User: The target is an ESX-1 secretion-associated protein from Micrococcales.

Target sequence: MSYASYEAALRDLSADAVAWDDLAEAFSAVNTILEGCGLARREMDGVGHMVGAEGNYNSALRTFSDLAAAAPATFTTIAQKLRDTKRTYENADGYAQWMLDQG

Starting binder sequence: MSLASEFVSLFDSIADDNDEDSVEKAEKLFKTLLDDLEDAEDDAAKSGRSSSSLVERLRAIVSAIFSFLRSTFSGRRR

In silico complex, binder last:
Amino acid sequence: MSYASYEAALRDLSADAVAWDDLAEAFSAVNTILEGCGLARREMDGVGHMVGAEGNYNSALRTFSDLAAAAPATFTTIAQKLRDTKRTYENADGYAQWMLDQG
Amino acid sequence: MSLASEFVSLFDSIADDNDEDSVEKAEKLFKTLLDDLEDAEDDAAKSGRSSSSLVERLRAIVSAIFSFLRSTFSGRRR
């Protein structure tokens, strides 16, 4: 029972890492859409200090673009942490370490 | 700039704790930005441009992302 739970946890770590990489791909698609459409060009051509009413558009576009650009790196870092955790548990003392971490 | 820090913190909480509140906050963040973009596109549309499908596409992708997050991580809370 306890060793089977450990084996399931290793599979979950791998599945979660893949899921985070898939999310990174999804946000990369968002970035591609923004670059392929006029919004990305308008941001590159635009002046973020334009009049206040239009400042909301430029600010939102810039923020959306910045978050979408940062998301893949954030998510792949999470995925790598999960893979590193799995690797740690796969070492010779990994089952014992996993049991201690469960508490 | 605090917005980017909030974004990272929310996803760290989702990754560490499968935190449903952080999922909802992250989704609200993107929905608010999409609302602002839609308002600006509506203003541009008043200049005789065709109706925009860009925000519709982005909403669909954001909705799919957060649906995936919920089905993948919230369902693993135990």
């Amino acid at each position: 029972m306890s060793y089977a739970s450990y084996e399931a946890a290793l599979r979950d770590l791998s599945a979660d890492a893949v899921a985070w990489d898939d999310l990174a791909e999804a946000f990369s698609a968002v970035n591609t859409i923004l670059e392929g459409c006029g919004l990305a060009r308008r941001e590159m051509d635009g002046v973020g200090h334009m009049v206040g009413a239009e400042g909301n558009y430029n600010s939102a576009l810039r923020t959306f673009s910045d978050l979408a650009a940062a998301a893949p790196a954030t998510f792949t870092t999470i995925a790598q942490k999960l893979r590193d955790t799995k690797r740690t548990y796969e070492n010779a003392d990994g089952y014992a370490q996993w049991m201690l971490d469960q508490g | 700039m605090s917005l980017a820090s909030e974004f990272v913190s929310l996803f760290d909480s989702i990754a560490d704790d499968n935190d449903e509140d952080s999922v909802e906050k992250a989704e609200k963040l993107f929905k608010t930005l999409l609302d602002d973009l839609e308002d600006a596109e509506d203003d541009a549309a008043k200049s005789g441009r065709s109706s925009s499908s860009l925000v519709e596409r982005l909403r669909a992708i954001v909705s799919a992302i957060f649906s995936f997050l919920r089905s993948t991580f919230s369902g693993r809370r135990r």

All structures and binding outcomes here are computed, and none is measured.

Rate A4I with L33H as a modification to the binder.

Reply: Beneficial, most likely, according to the prediction. In helix 1, A4 only grazes target L67, whereas the larger I4 packs against target D66, L67 and A70. In helix 2, H33 keeps the contact with target T63 and trades F64 for L67. The added nonpolar surface at position 4 may help, though neither substitution is tested alone. Both enter the parent sequence.

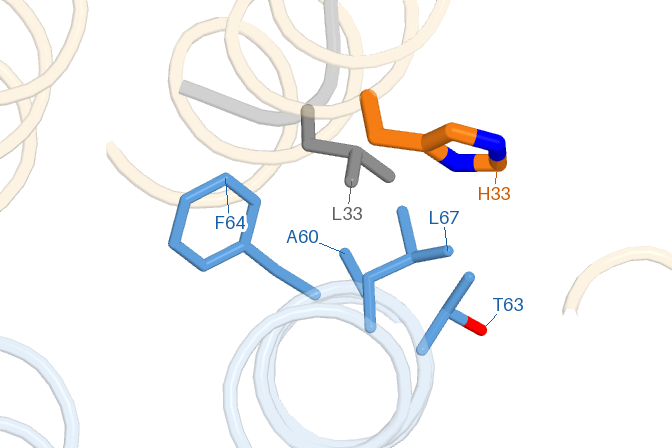
L33H, with the old side chain in gray, the new one in orange, and target A60, T63, F64 and L67 in blue. Dashes in these pictures mark polar contacts in a single prediction; a bond that most other predictions lack is treated as absent in the text.

User: Does the binder bind the target better with F11Y and R77W?

Reply: No, it is predicted to bind far worse, so the parent sequence stays. In helix 1, Y11 keeps the contacts with target W20 and F75 and adds T74. Position 77, in the binder's tail, makes no lasting contact before or after. Placing a hydroxyl among the target's aromatic rings may be costly, but the contacts alone do not explain so large a loss.

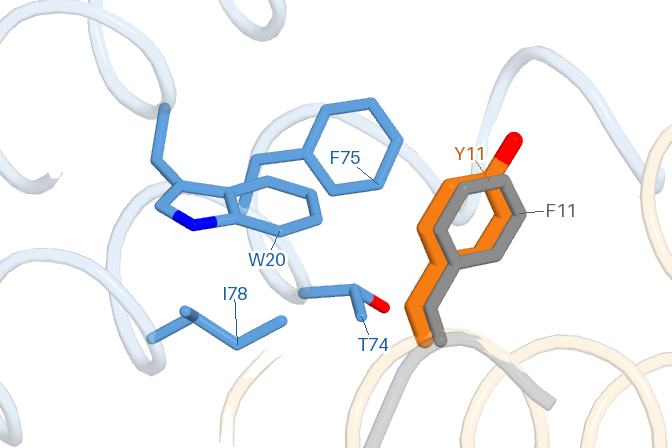
F11Y beside target W20, T74, F75 and I78.

User: Might the F30L, S51Y mutant be expected to bind more poorly?

Reply: No; it is expected to bind better. In helix 2, L30 meets target F27, F64 and L67, as the phenylalanine does. Loop residue S51 has no stable partner, but Y51 reaches target Y57, and binder R49 gains a salt bridge to target E54. The benefit may come from extending the interface while preserving its hydrophobic center. Both substitutions are carried forward.

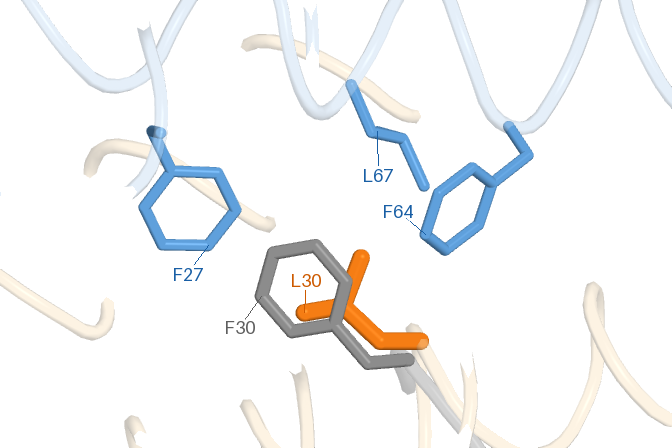
F30L beside target F27, F64 and L67.

User: Say what F11W, I14M and D43S do to the interaction.

Reply: They are predicted to loosen it, and none is kept. In helix 1, W11 still meets target W20 and F75, and M14 still meets W20. Position 43 in helix 2 only brushes target A53 either way. Binder V8 loses target T74, and binder R76 loses its salt bridge to target D12. The bulkier ring may nudge helix 1 out of place.

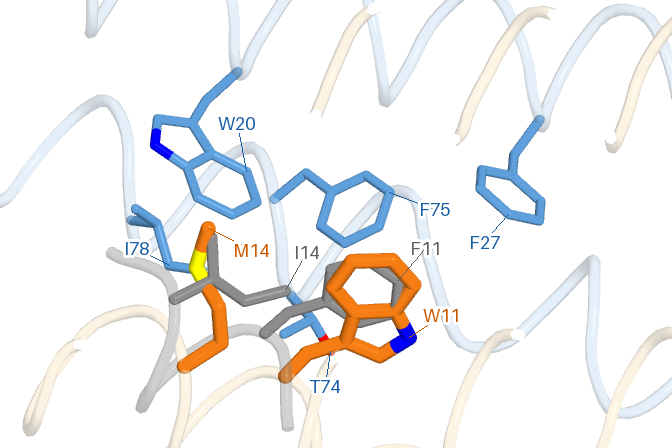
F11W and I14M beside target W20, F27, T74, F75 and I78.

User: Do V8I and L58W leave binding unchanged?

Reply: No, predicted binding drops sharply, and both are discarded. In the parent sequence, V8 in helix 1 rests on target T74, and L58 in helix 3 fits against target L34 and F64. The mutant cannot be placed reliably on the target, so its contacts are unknown. Tryptophan may be too large for the leucine's space.

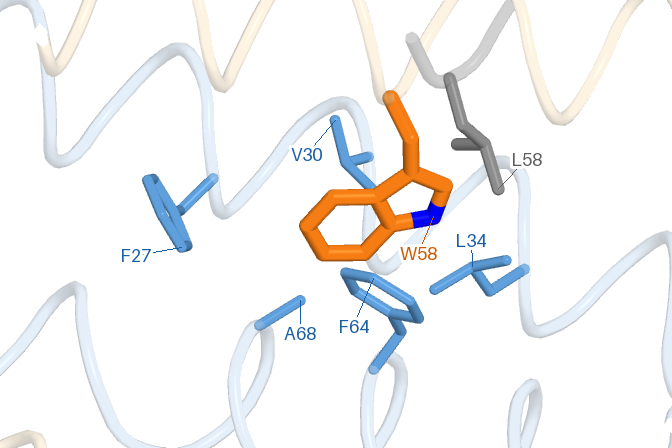
L58W with target F27, V30, L34, F64 and A68.

User: How do you rate A40F, Y51I and F68V together?

Reply: Neutral, most likely, as modelled. F40 in helix 2 keeps target Y57 but loses N56, I51 gives up target Y57, and V68 in helix 3 keeps target L23 but loses A19. These contacts seem dispensable, unless the new ring makes up for them. The parent sequence stays.

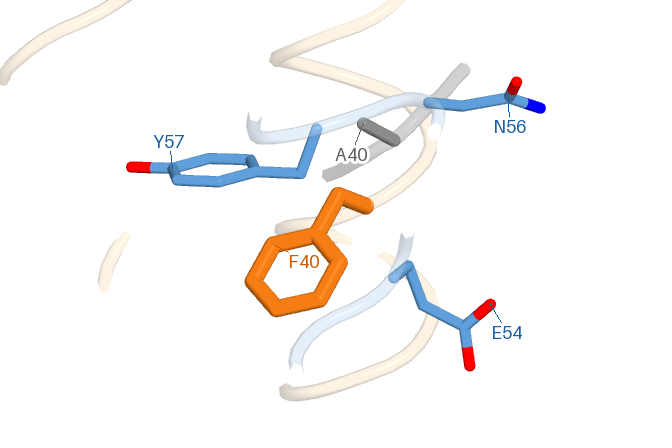
A40F beside target E54, N56 and Y57.

User: Does the binder bind better with A44F, F68R and F73Y?

Reply: Yes, better binding is predicted. In helix 2, A44 only skims target A53, while F44 lies against target E54 and Y57. In helix 3, R68 retains target A19 and L23 and adds a salt bridge to D22, which suits a long side chain with a charged tip. Y73 retains target D16 and W20 and adds a hydrogen bond to W20. Any of these could contribute, and all three join the parent sequence.

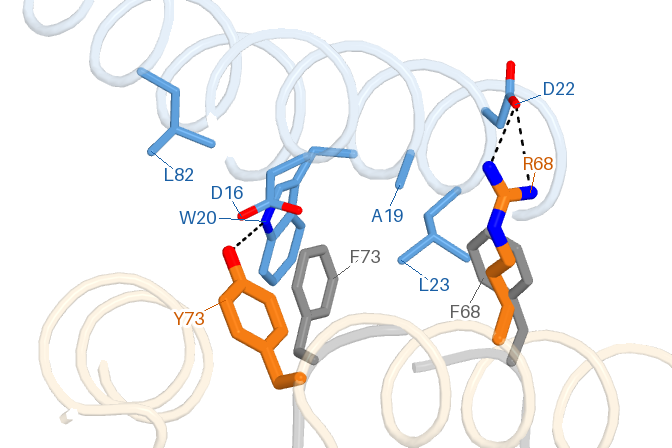
F68R and F73Y beside target D16, A19, W20, D22 and L23.

User: Might A15M with Y73H be expected to weaken binding?

Reply: Yes, poorer binding is expected. In helix 1, A15 touches target W20 and I78, whereas M15 touches I78 and L82. H73 loses the hydrogen bond and the contact with target D16, and scarcely reaches target W20. Both substitutions take packing away from that tryptophan, a plausible cause of the loss. Neither is kept.

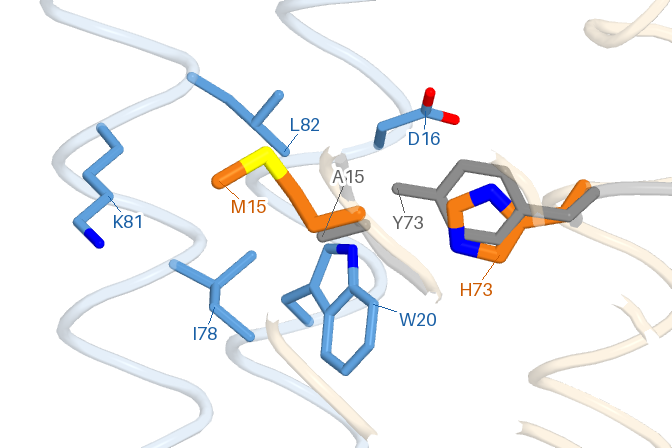
A15M and Y73H beside target D16, W20, I78 and L82.

User: What do F11H and D43S do to the interaction?

Reply: They loosen it greatly in the prediction, so the parent sequence stands. H11 leaves target W20 and F75 and only grazes T77 and K81, while position 43 remains marginal beside target A53. The binder shifts, and its I14 and A15 also lose target W20. A smaller, polar ring probably suits this aromatic patch poorly.

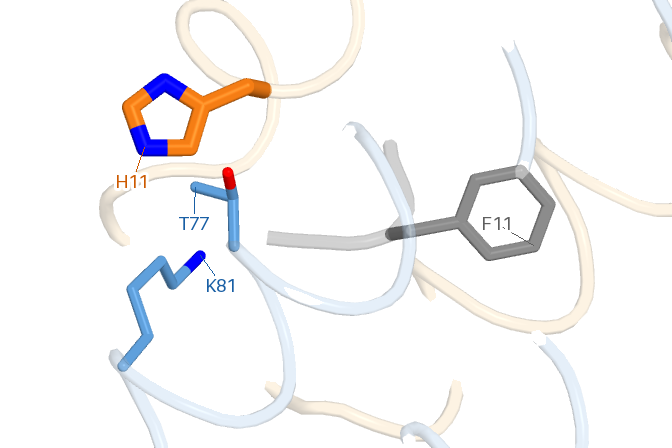
F11H near target T77 and K81, with the old binder laid onto the new pose.

User: Do A40W and L69K leave binding unchanged?

Reply: No, computed binding falls steeply, and neither is retained. In the parent sequence, A40 sits against target N56 and Y57, and L69 in helix 3 against target W20 and L23. No trustworthy arrangement emerges for the mutant. Since an earlier mutant tolerates phenylalanine at 40, a charge buried at 69 is the likelier cause, although tryptophan could also crowd its site.

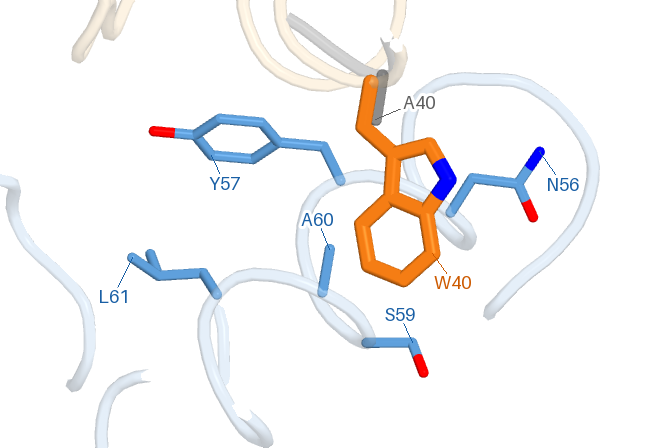
A40W near target N56, Y57 and A60, with the mutant laid onto the earlier design's pose.

User: Rate the pair D12E and I14V.

Reply: Most likely neutral, by the prediction. Binder D12 in helix 1 lightly touches target I78 and K81, and E12 just brushes I78. V14 still reaches target W20 despite being a carbon smaller, which suggests some latitude in size there. The parent sequence is unchanged.

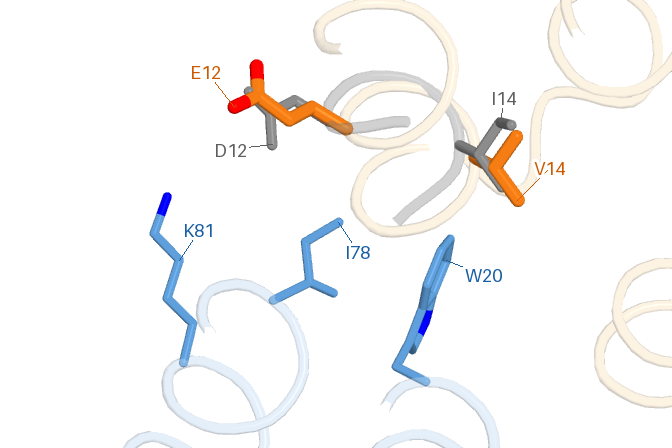
I14V and D12E beside target W20, I78 and K81.

User: Is binding better with L58E and L69F?

Reply: No, it is predicted to be far worse, and both are dropped. In the parent sequence, L58 contacts target I33 and F64, and L69 contacts target W20 and L23. The mutant has no dependable placement. Glutamate would bring a charge into a hydrophobic site, and phenylalanine may fit poorly at 69, but their effects cannot be separated.

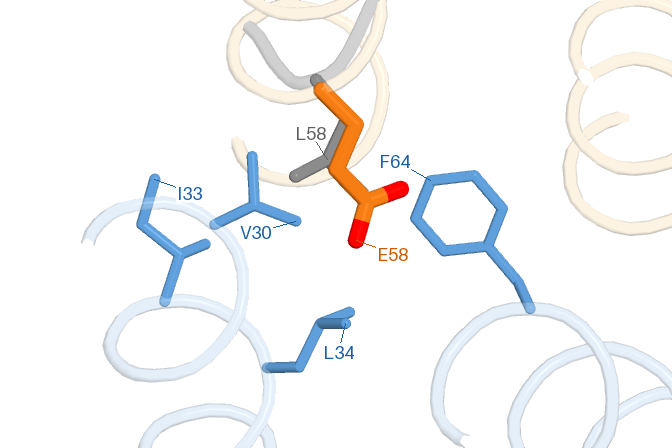
L58E near target V30, I33, L34 and F64, with the mutant laid onto the earlier design's pose.

User: Might the L3K, H33V mutant bind more poorly?

Reply: Yes, weaker binding is expected. L3 in helix 1 packs against target L67, whereas K3 only skims T63 and L67. V33 keeps target T63 but exchanges L67 for F64, and binder L29 loses target L67 too. Uncovering that leucine may account for the decline. The parent sequence stays.

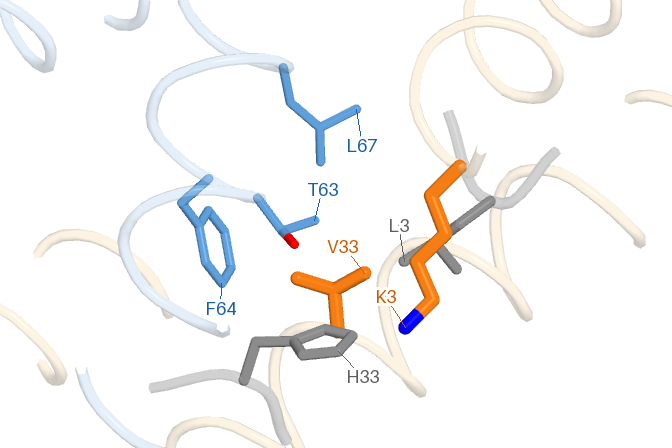
H33V and L3K beside target T63, F64 and L67.

User: Say what D36N and L54Q do to the interaction.

Reply: They are predicted to tighten it. Position 36 in helix 2 hardly touches target A60 in either form. In helix 3, Q54 keeps the contact with target C37 and adds I33. Glutamine may pack along its stem while its amide stays solvated, and removing a negative charge at 36 could also help against an acidic target. Both enter the parent sequence.

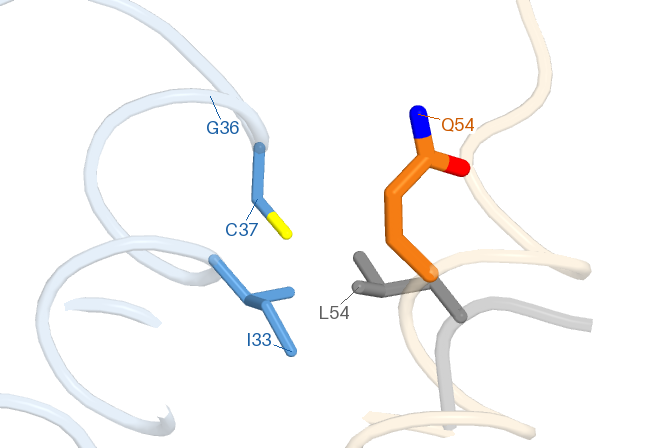
L54Q beside target I33, G36 and C37.

User: Do V8A, R49S and G75R leave binding unchanged?

Reply: No, predicted binding goes far down. A8 loses the valine's contact with target T74, and loop position 49 has no lasting partner either way. In the tail, R75 gains a salt bridge to target D16, but the binder shifts and its F11 and I14 lose target W20. The new ion pair apparently cannot replace that packing. None is carried forward.

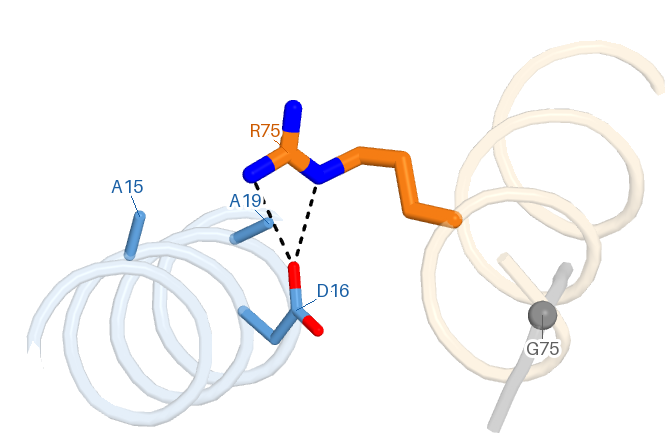
G75R near target A15, D16 and A19, with the old binder laid onto the new pose.

User: Rate D16E, H33V and G75R as changes to the binder.

Reply: Very harmful, most likely, in the prediction. Binder position 16 goes from no stable contact to grazing target K81, V33 trades target T63 for F64 while keeping L67, and R75 finds no steady partner. The binder moves, pulling its I14 and A15 off target W20. H33V and G75R each appear in another weakened mutant, but neither is isolated. The parent sequence stands.

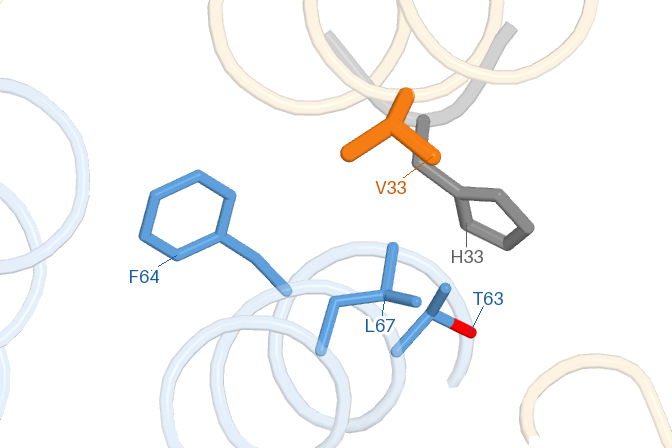
H33V near target T63, F64 and L67, with the old binder laid onto the new pose.

User: Does the binder bind better with R49S, I61L and I65Q?

Reply: No, much worse binding is predicted, and none is kept. Position 49 still lacks a partner. In helix 3, L61 keeps target V30 and adds I33, while Q65 keeps target F27, loses L23 and A26, and gains V30. The binder shifts and its F11 leaves target W20. The contacts do not reveal which substitution drives this.

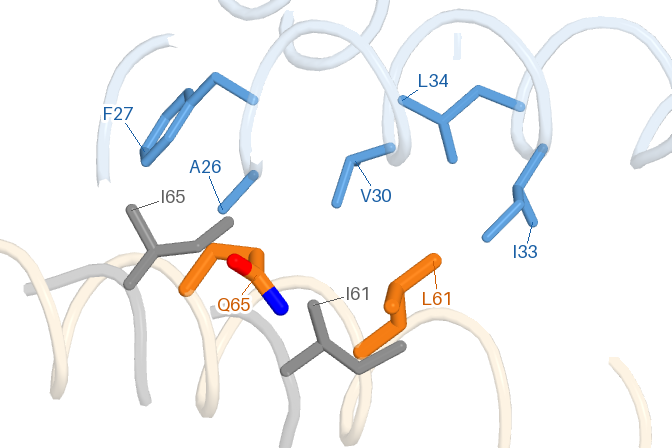
I65Q and I61L near target A26, F27, V30 and I33, with the old binder laid onto the new pose.

User: Might I65Q with Y73I be expected to bind more poorly?

Reply: No; predicted binding is similar. Q65 keeps target A26 but loses L23 and F27. I73 touches target D16, giving up the packing and hydrogen bond with target W20. Binder F7 gains target A71, T74 and F75, which may compensate. Glutamine at 65 is therefore tolerable in some settings, and the hydrogen bond appears not to be essential. Neither substitution is adopted.

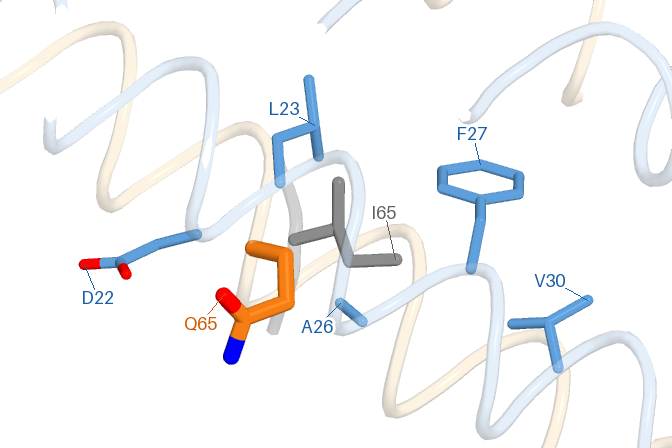
I65Q beside target D22, L23, A26, F27 and V30.

User: Which design is best overall, and what does this target want from a binder?

Reply: The best carries A4I, F30L, L33H, D36N, A44F, S51Y, L54Q, F68R and F73Y. It is predicted to bind far better than the start, with a confidently modelled interface.

Final sequence: MSLISEFVSLFDSIADDNDEDSVEKAEKLLKTHLDNLEDAEDDFAKSGRSYSSQVERLRAIVSAIFSRLRSTYSGRRR

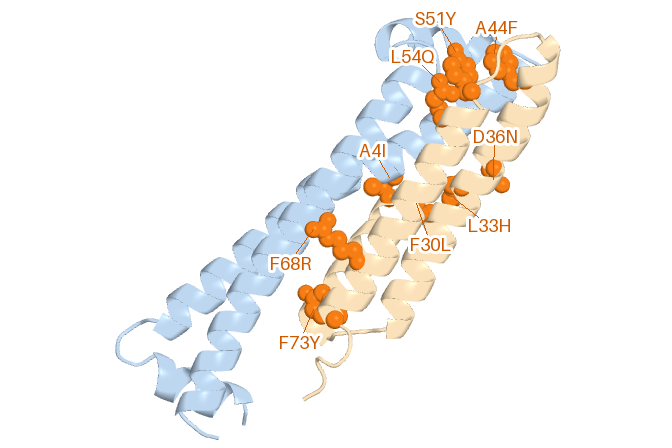
The final complex, with the target in pale blue, the binder in pale orange, and side chains that differ from the start as orange spheres.

The predictions favor a closely fitted hydrophobic face across all three helices. Binder F11, I14, A15, L69 and Y73 surround target W20, with phenylalanine preferred at 11. Binder L3, I4, F7, L29, L30 and H33 cover target L67, while binder L30, L34 and L37 meet target F64. Aliphatic L58, I61 and I65 follow the target helix from L23 to L34.

Around this core, they favor aromatics at binder positions 44 and 51 near target Y57, and polar side chains that can also pack, such as binder Q54 and R68. These gains all arise in combinations, and the R68 salt bridge is absent from the final model, where binder R76 pairs with target D16.

The predictions argue against replacing binder F11 with a larger or more polar ring, putting charge or aromatic bulk at 58 and 69, and accepting new peripheral contacts at the cost of packing on target W20 or L67.